Interviewer: The target is alpha-ribazole phosphatase from the Chryseobacterium group.

Target sequence: MSIYIVRHTEVDIPKGTCYGQLDVPLKKNFEKEFAKLKRLLPKKIDLVYSSPSQRCTAFAKFLDPKYKTDKALLELNFGDWEGQLWQEIPENELKIWSENFVTERPTHGENLLELFERTGHFFNTLRLLDDQDIVVVAHAGVIRCMIANMLQIPLENIFKIQVGFGKVYKFDLKDDSQMDQWFI

Starting binder: MRRRRSEEKSLSELARLLREFEEALERGDEERARRIKRELQSSPNLERISPLYVWADIDPEAVERS

Predicted complex (target, then binder):
Amino acid sequence: MSIYIVRHTEVDIPKGTCYGQLDVPLKKNFEKEFAKLKRLLPKKIDLVYSSPSQRCTAFAKFLDPKYKTDKALLELNFGDWEGQLWQEIPENELKIWSENFVTERPTHGENLLELFERTGHFFNTLRLLDDQDIVVVAHAGVIRCMIANMLQIPLENIFKIQVGFGKVYKFDLKDDSQMDQWFI
Amino acid sequence: MRRRRSEEKSLSELARLLREFEEALERGDEERARRIKRELQSSPNLERISPLYVWADIDPEAVERS
């Protein structure tokens, strides 16, 4: 099966704002970006999955009004940091987290390992579907975790994976997960 | 210990500079963007793959390009 994972288009929130599961809107004129994105996808799409976040469901609905949502596709939960400027988050909290972001979490939030596990479970569930072309509309952290899972990249190195707004990442999933392929 | 000694910017100050850099780029203020880029690049604890840099959703190529 082929899976096309799409990072949503640019968001309309003040620069330097921490957000993950905070439900932020897309920048104006996103419809023009949606048309460009659709041209990068196959003409026939069997299933569309999306993060429940508005910034993802907007494109999912554009592709297929019968799209499905899954909470496993939500971005990292930044907990109490959500909606704050990164510069306003207490220095000691940022430092503890930045030194070990795999296991340390924002207060009342998620760590990277938790994100990796829930996205990995979703990905394995998709593997059970027969020979379909699937689009998944999600977030940068989700895409990084899916690539890291497939290529067995250590989570400490996750940030070496760059994910741009409005980009498409193609994967071929096989019955044997060791035969999975990511297309650059 | 992996952090740089004395003269290192705090994470909060780096977050402020990254925000101001993106704002300068958005306004087309190339001189200000270039000045902030030099200040960011002089910081020994600003690494291309820093968690703050990536989680702040800042395009690392924008910092390097400018």

Designer: All structures and outcomes here are computed predictions, and none has been confirmed by experiment.

Interviewer: The first step puts lysine in place of the binder's Ser10, tryptophan in place of Pro51 and phenylalanine in place of Val54. What happens?

Designer: Ser10, in a loop, grazes the target's Glu91. In the binder's fourth helix, Pro51 rests against the target's Trp97, Phe101 and Phe159, and Val54 also meets Phe159. The step is predicted to weaken binding greatly, leaving no reliable bound arrangement. Two large rings may crowd this aromatic surface, so the start remains the working design.

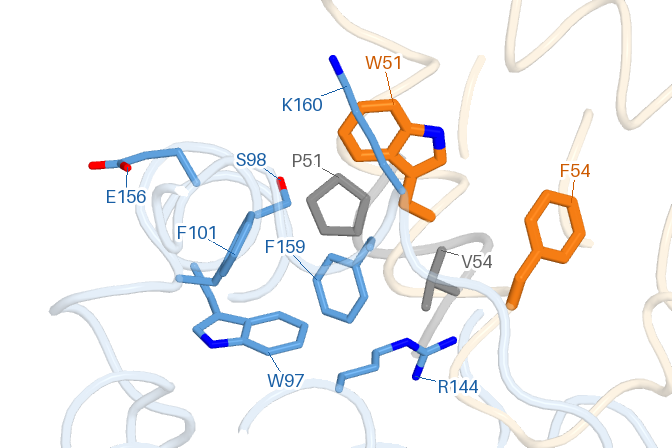
Tryptophan in place of Pro51 and phenylalanine in place of Val54 near the target's Trp97, Phe101 and Phe159, with old side chains gray, new ones orange and target residues blue. The close-ups each come from a single predicted structure, whose polar contacts are dashed; the description keeps to bonds found in a majority of the models.

Interviewer: What about arginine in place of Ser10, leucine in place of Ser12 and alanine in place of Leu52?

Designer: Ser12, in the binder's second helix, touches the target's Gln87 and hydrogen-bonds to Glu91, while Leu52 lies against the target's Trp86. This is predicted to be very harmful, and the binder's placement becomes uncertain. Leucine's side chain cannot hydrogen-bond and alanine covers less of a ring, so either loss could matter.

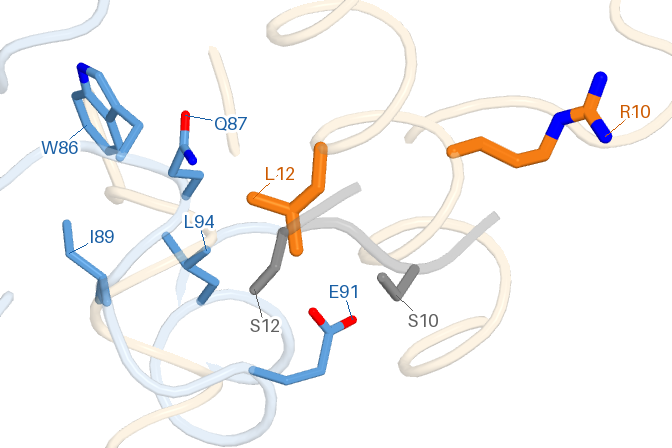
Leucine in place of Ser12 and arginine in place of Ser10, overlaid on the earlier pose near the target's Gln87 and Glu91.

Interviewer: And lysine in place of Leu11, leucine in place of Ser12 and arginine in place of Glu26?

Designer: Alongside Ser12, Leu11 contacts the target's Glu91, Leu94 and Lys95. The binder's Glu26 forms a salt bridge with the target's Lys27. Together, the edits are predicted to weaken binding severely, with no dependable pose. Both new positive charges would sit near target lysines, which suggests repulsion.

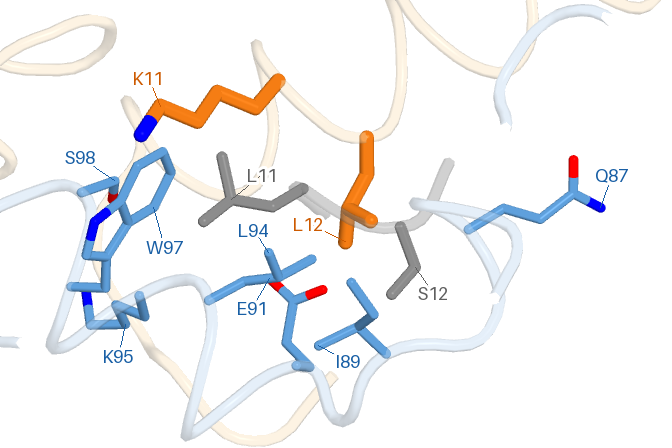
Lysine in place of Leu11 and leucine in place of Ser12, overlaid on the earlier pose beside the target's Glu91, Leu94 and Lys95.

Interviewer: Next come asparagine in place of Ala15, glutamine in place of Ile49 and glutamate in place of Val54.

Designer: Ala15 nestles against the target's Trp86 and Gln87, Ile49 has no lasting target contact, and Val54 leans on Phe159. The combination is predicted to be highly harmful, and no clear complex emerges. Polar groups may be costly against those rings, though losing Ile49 could also disturb the binder's own fold.

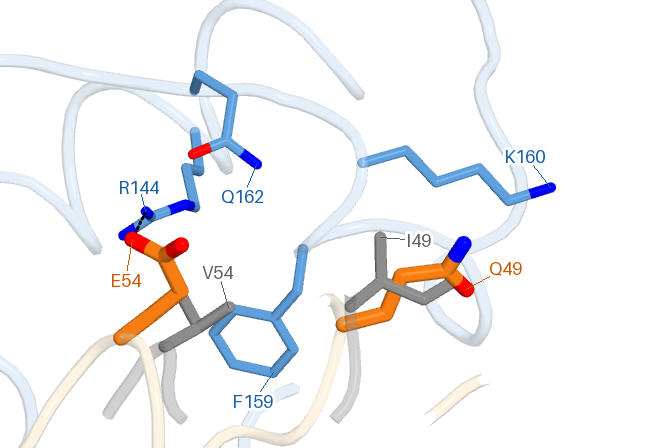
Glutamate in place of Val54 and glutamine in place of Ile49, with the target's Arg144, Phe159 and Lys160.

Interviewer: How does the binder fare with aspartate in place of Leu11 and serine in place of Asp57?

Designer: Leu11 covers the target's Leu94 beside Glu91. Asp57, in a binder loop, pairs with the target's Arg7 and touches Phe165. Binding is predicted to weaken sharply, with no trustworthy pose. Plausibly, the new aspartate repels Glu91 while serine gives up the salt bridge.

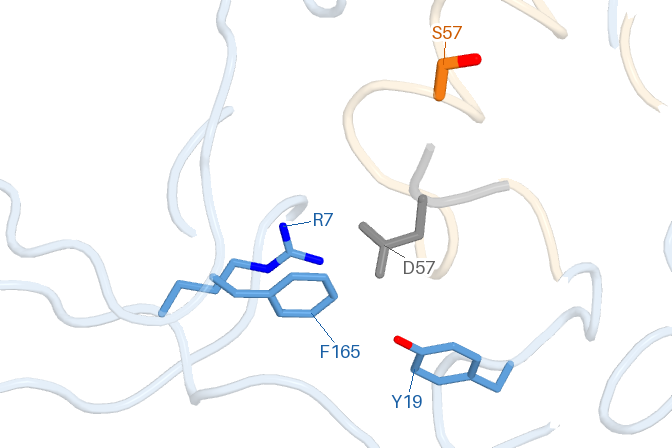
Serine in place of Asp57, overlaid on the earlier pose near the target's Arg7, Tyr19 and Phe165.

Interviewer: Suppose it has alanine in place of Ser12 and glutamate in place of Arg16.

Designer: Both original residues touch the target's Gln87, and Ser12 bonds to Glu91. The pair is predicted to be very harmful, with the docking unresolved. Alanine removes a hydroxyl, and glutamate brings negative charge toward an already acidic stretch. Either might be responsible, and the start is still the working design.

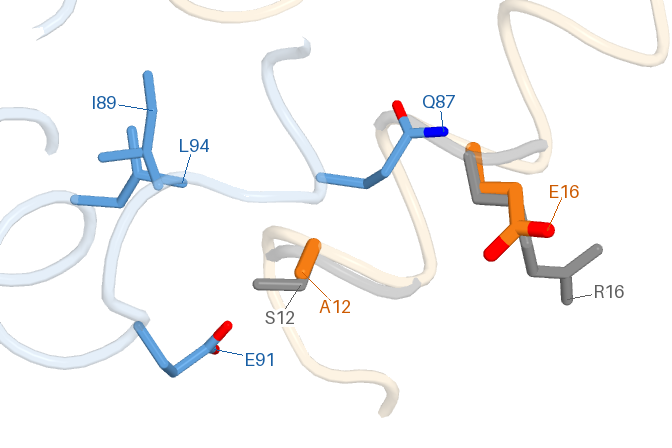
Alanine in place of Ser12 and glutamate in place of Arg16, near the target's Gln87, Ile89 and Glu91.

Interviewer: What follows from glutamine in place of Ser12, alanine in place of Glu22 and alanine in place of Val54?

Designer: Ser12 bonds to the target's Glu91, Glu22 touches its Lys15, and Val54 meets its Phe159. This step is predicted to strengthen binding, and all three edits enter the working design. Gln12 keeps a backbone hydrogen bond to Glu91 and adds hydrogen bonds to the target's backbone at Gln87 and Ile89. Both alanines retain their predecessors' partners. Glutamine's longer polar reach is a likely explanation, although its contribution is not isolated.

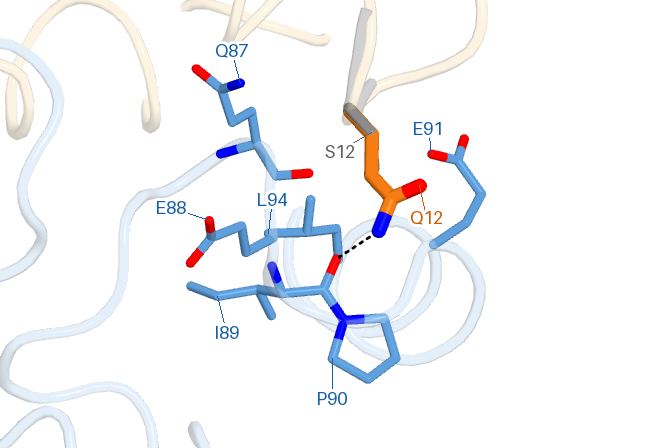
Glutamine in place of Ser12, with the target's Gln87, Ile89 and Glu91.

Interviewer: From there, what about asparagine in place of Ser10, methionine in place of Leu11 and methionine in place of Trp55?

Designer: Ser10 and Leu11 sit by the target's Glu91. Trp55 occupies a pocket lined by the target's Glu75, Leu76, Phe78, Trp86, Trp97, Gly141 and Phe159. The edits are predicted to be strongly harmful, and the binder finds no convincing position. A slender methionine probably cannot fill the space that a broad indole ring does.

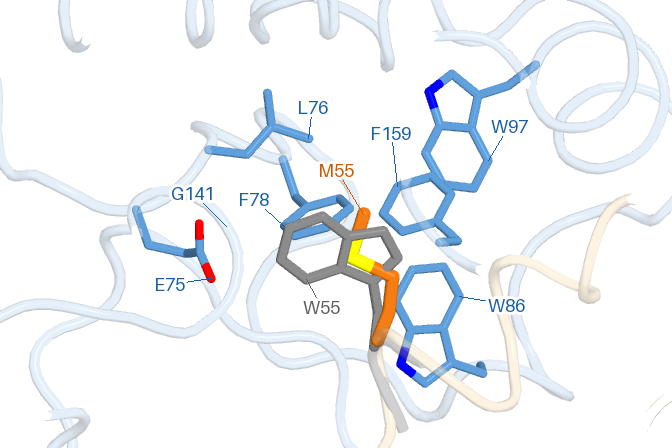
Methionine in place of Trp55, among the target's Phe78, Trp86, Trp97 and Phe159.

Interviewer: Take asparagine in place of Ser10, lysine in place of Gln12 and histidine in place of Arg48.

Designer: Gln12 bonds to the target's backbone, while Ser10 skims its Glu91 and Arg48 its Ser98 and Glu99. The result is predicted to weaken binding. Asn10 now touches Glu91 and His48 touches Glu99. Lys12 lies against Glu88 and Glu91 but loses the bonds to Gln87 and Ile89, which hints that those bonds matter more than a positive charge near the acids.

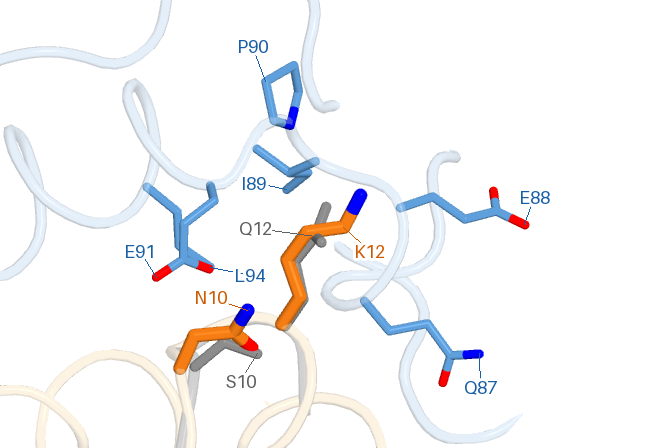
Lysine in place of Gln12 and asparagine in place of Ser10, near the target's Gln87, Glu88, Ile89 and Glu91.

Interviewer: And threonine in place of Arg19, asparagine in place of Trp55 and serine in place of Pro60?

Designer: Arg19 spans the target's Lys15, Gly16 and Leu85 and hydrogen-bonds to Gln87. Trp55 fills the pocket, and Pro60 just brushes the target's Gln162. Binding is predicted to weaken drastically, without a credible pose. Asparagine likely leaves the pocket underfilled, and threonine lacks arginine's reach.

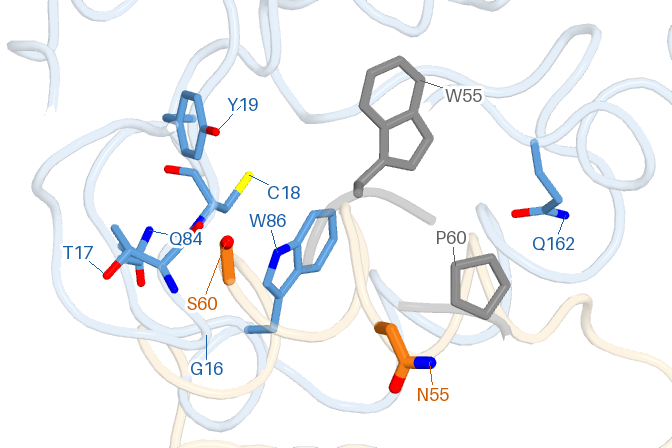
Asparagine in place of Trp55 and serine in place of Pro60, overlaid on the earlier pose with the target's Tyr19, Trp86 and Gln162.

Interviewer: What of lysine in place of Arg48 and glutamate in place of Ala62?

Designer: Arg48 only fringes the target's Ser98 and Glu99, and Ala62 makes no steady contact. These edits are predicted to be harmless but bring no gain, so they are not kept. Neither new residue holds onto the target, as might be expected at the periphery. The binder's Trp55 loses touch with Leu76 and Gly141, and Asp57 loses a hydrogen bond to the target's Tyr19, apparently at little cost.

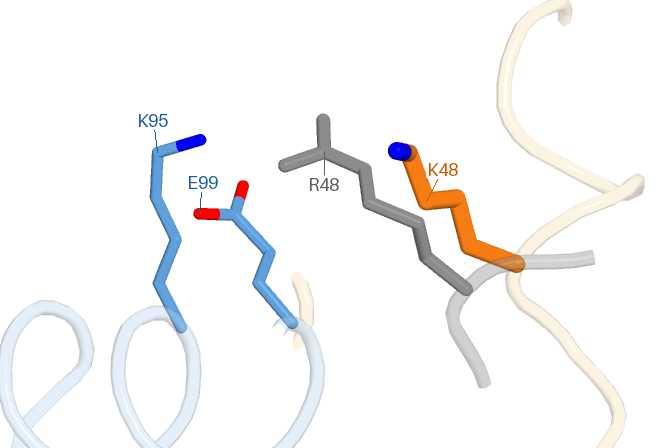
Lysine in place of Arg48, with the target's Lys95 and Glu99.

Interviewer: Then consider valine in place of Ala56 and glutamate in place of Asp57.

Designer: Ala56 hardly reaches the target's Trp86, while Asp57 engages its Arg7, Tyr19 and Phe165. The step is predicted to leave binding about the same, and the working design stands. Val56 settles against Trp86, and Glu57 preserves the aspartate's interactions, including the salt bridge. Either acid seems able to serve here.

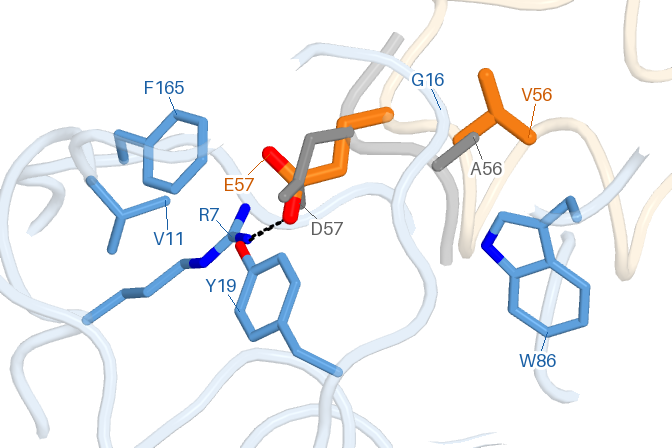
Glutamate in place of Asp57 and valine in place of Ala56, with the target's Arg7, Tyr19, Trp86 and Phe165.

Interviewer: How about histidine in place of Leu11 and methionine in place of Ala56?

Designer: Leu11 touches the target's Glu91, Leu94 and Lys95, hydrogen-bonding only through backbone, and Ala56 sits at the edge of Trp86. This pair is predicted to be very helpful and joins the working design. His11 keeps those contacts and adds a side-chain hydrogen bond to Glu91, while Met56 lies against Trp86. Elsewhere, the binder's Glu26 gains contact with Lys15 and Pro51 with Ser98, though Asp57 lets go of Tyr19. Histidine may suit this mixed surface by offering both a flat ring and a donor. Valine also reached Trp86 without an evident gain, so that contact alone is an unlikely explanation, but methionine could still contribute.

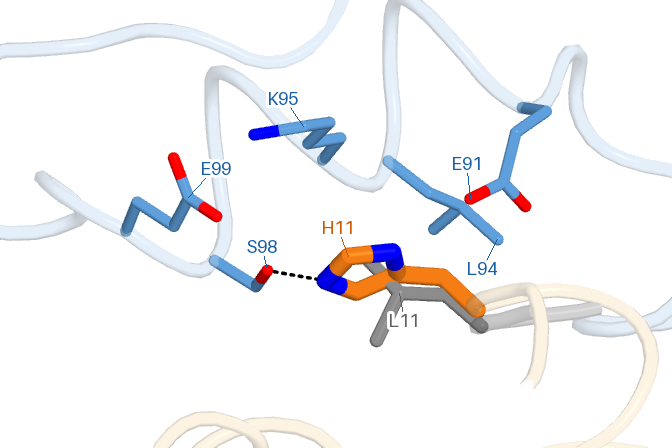
Histidine in place of Leu11, beside the target's Glu91, Leu94 and Lys95.

Interviewer: What happens with methionine in place of Leu52 and proline in place of Asp57?

Designer: Leu52 rests on the target's Trp86, and Asp57 pairs with Arg7 beside Phe165. The edits are predicted to weaken binding considerably. Met52 reaches both Trp86 and Leu94. Pro57 touches the target's Phe165 and Lys15, with a backbone hydrogen bond to the latter, but the salt bridge is gone. That loss seems the likeliest cause, and proline may also constrain the loop.

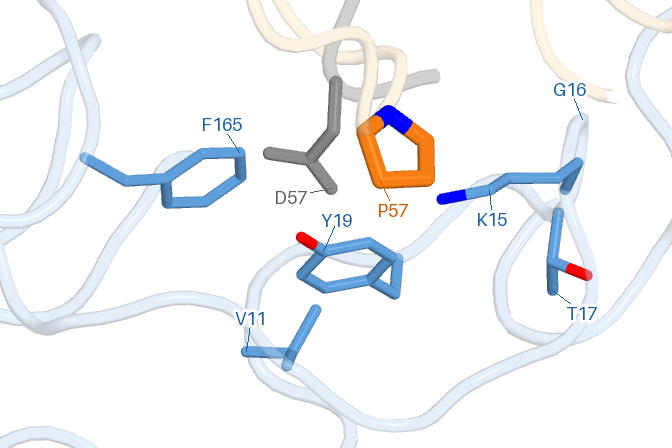
Proline in place of Asp57, with the old binder overlaid on the new pose near the target's Lys15, Tyr19 and Phe165.

Interviewer: And aspartate in place of Glu26, with valine in place of Ala54?

Designer: Glu26 forms salt bridges with the target's Lys15 and Lys27, and Ala54 touches Phe159. This is predicted to be harmful. Asp26 holds only Lys15, presumably being too short to span both, while Val54 still meets Phe159. The restored valine's bulk may share the blame.

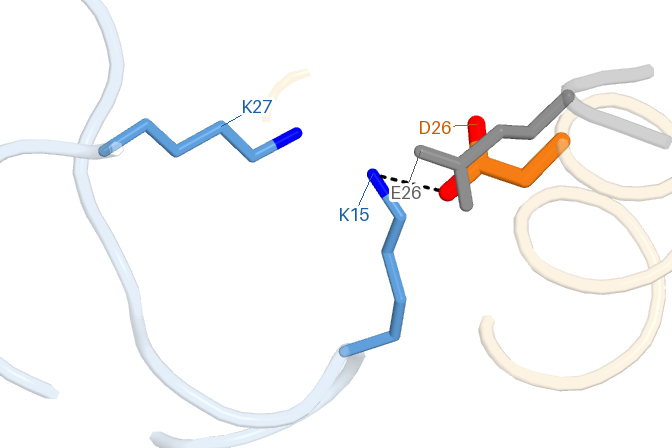
Aspartate in place of Glu26, with the target's Lys15 and Lys27.

Interviewer: Which design comes out best overall?

Designer: The working design with His11, Gln12, Ala22, Ala54 and Met56. It is predicted to bind far more strongly than the start, with a confidently modelled interface.

Final binder: MRRRRSEEKSHQELARLLREFAEALERGDEERARRIKRELQSSPNLERISPLYAWMDIDPEAVERS

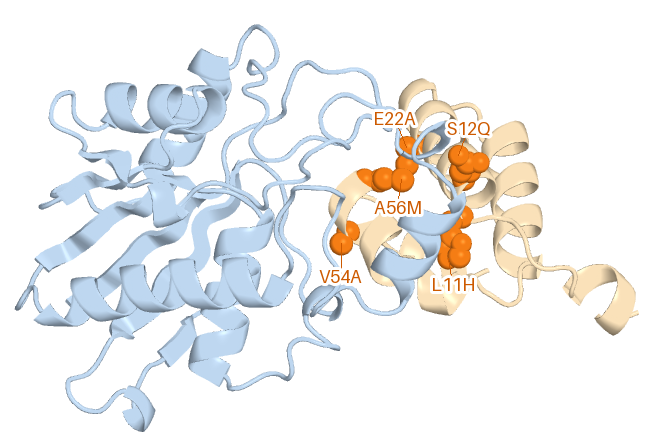
The final complex, with the target pale blue, the binder pale orange and side chains that differ from the start as orange spheres.

Interviewer: So what does this target want from a binder?

Designer: Since edits came in groups, individual preferences are inferences. The predictions favor the binder's Trp55 in the aromatic pocket, with compact Pro51 and Ala54 against the target's Phe159, and nonpolar Ala15, Leu52 and Met56 around its Trp86. They favor His11 and Gln12 as hydrogen-bonding partners for the target's Gln87 to Glu91 stretch, with Arg19 also reaching Gln87. They also favor an acid at binder position 57 for Arg7, and a glutamate at 26 for Lys15 and Lys27. Binder positions 48 and 62 look tolerant. The predictions argue against shrinking Trp55, adding bulk at 51 or 54, placing charged or purely nonpolar side chains at 12, introducing charge at 11, and giving up the salt bridges.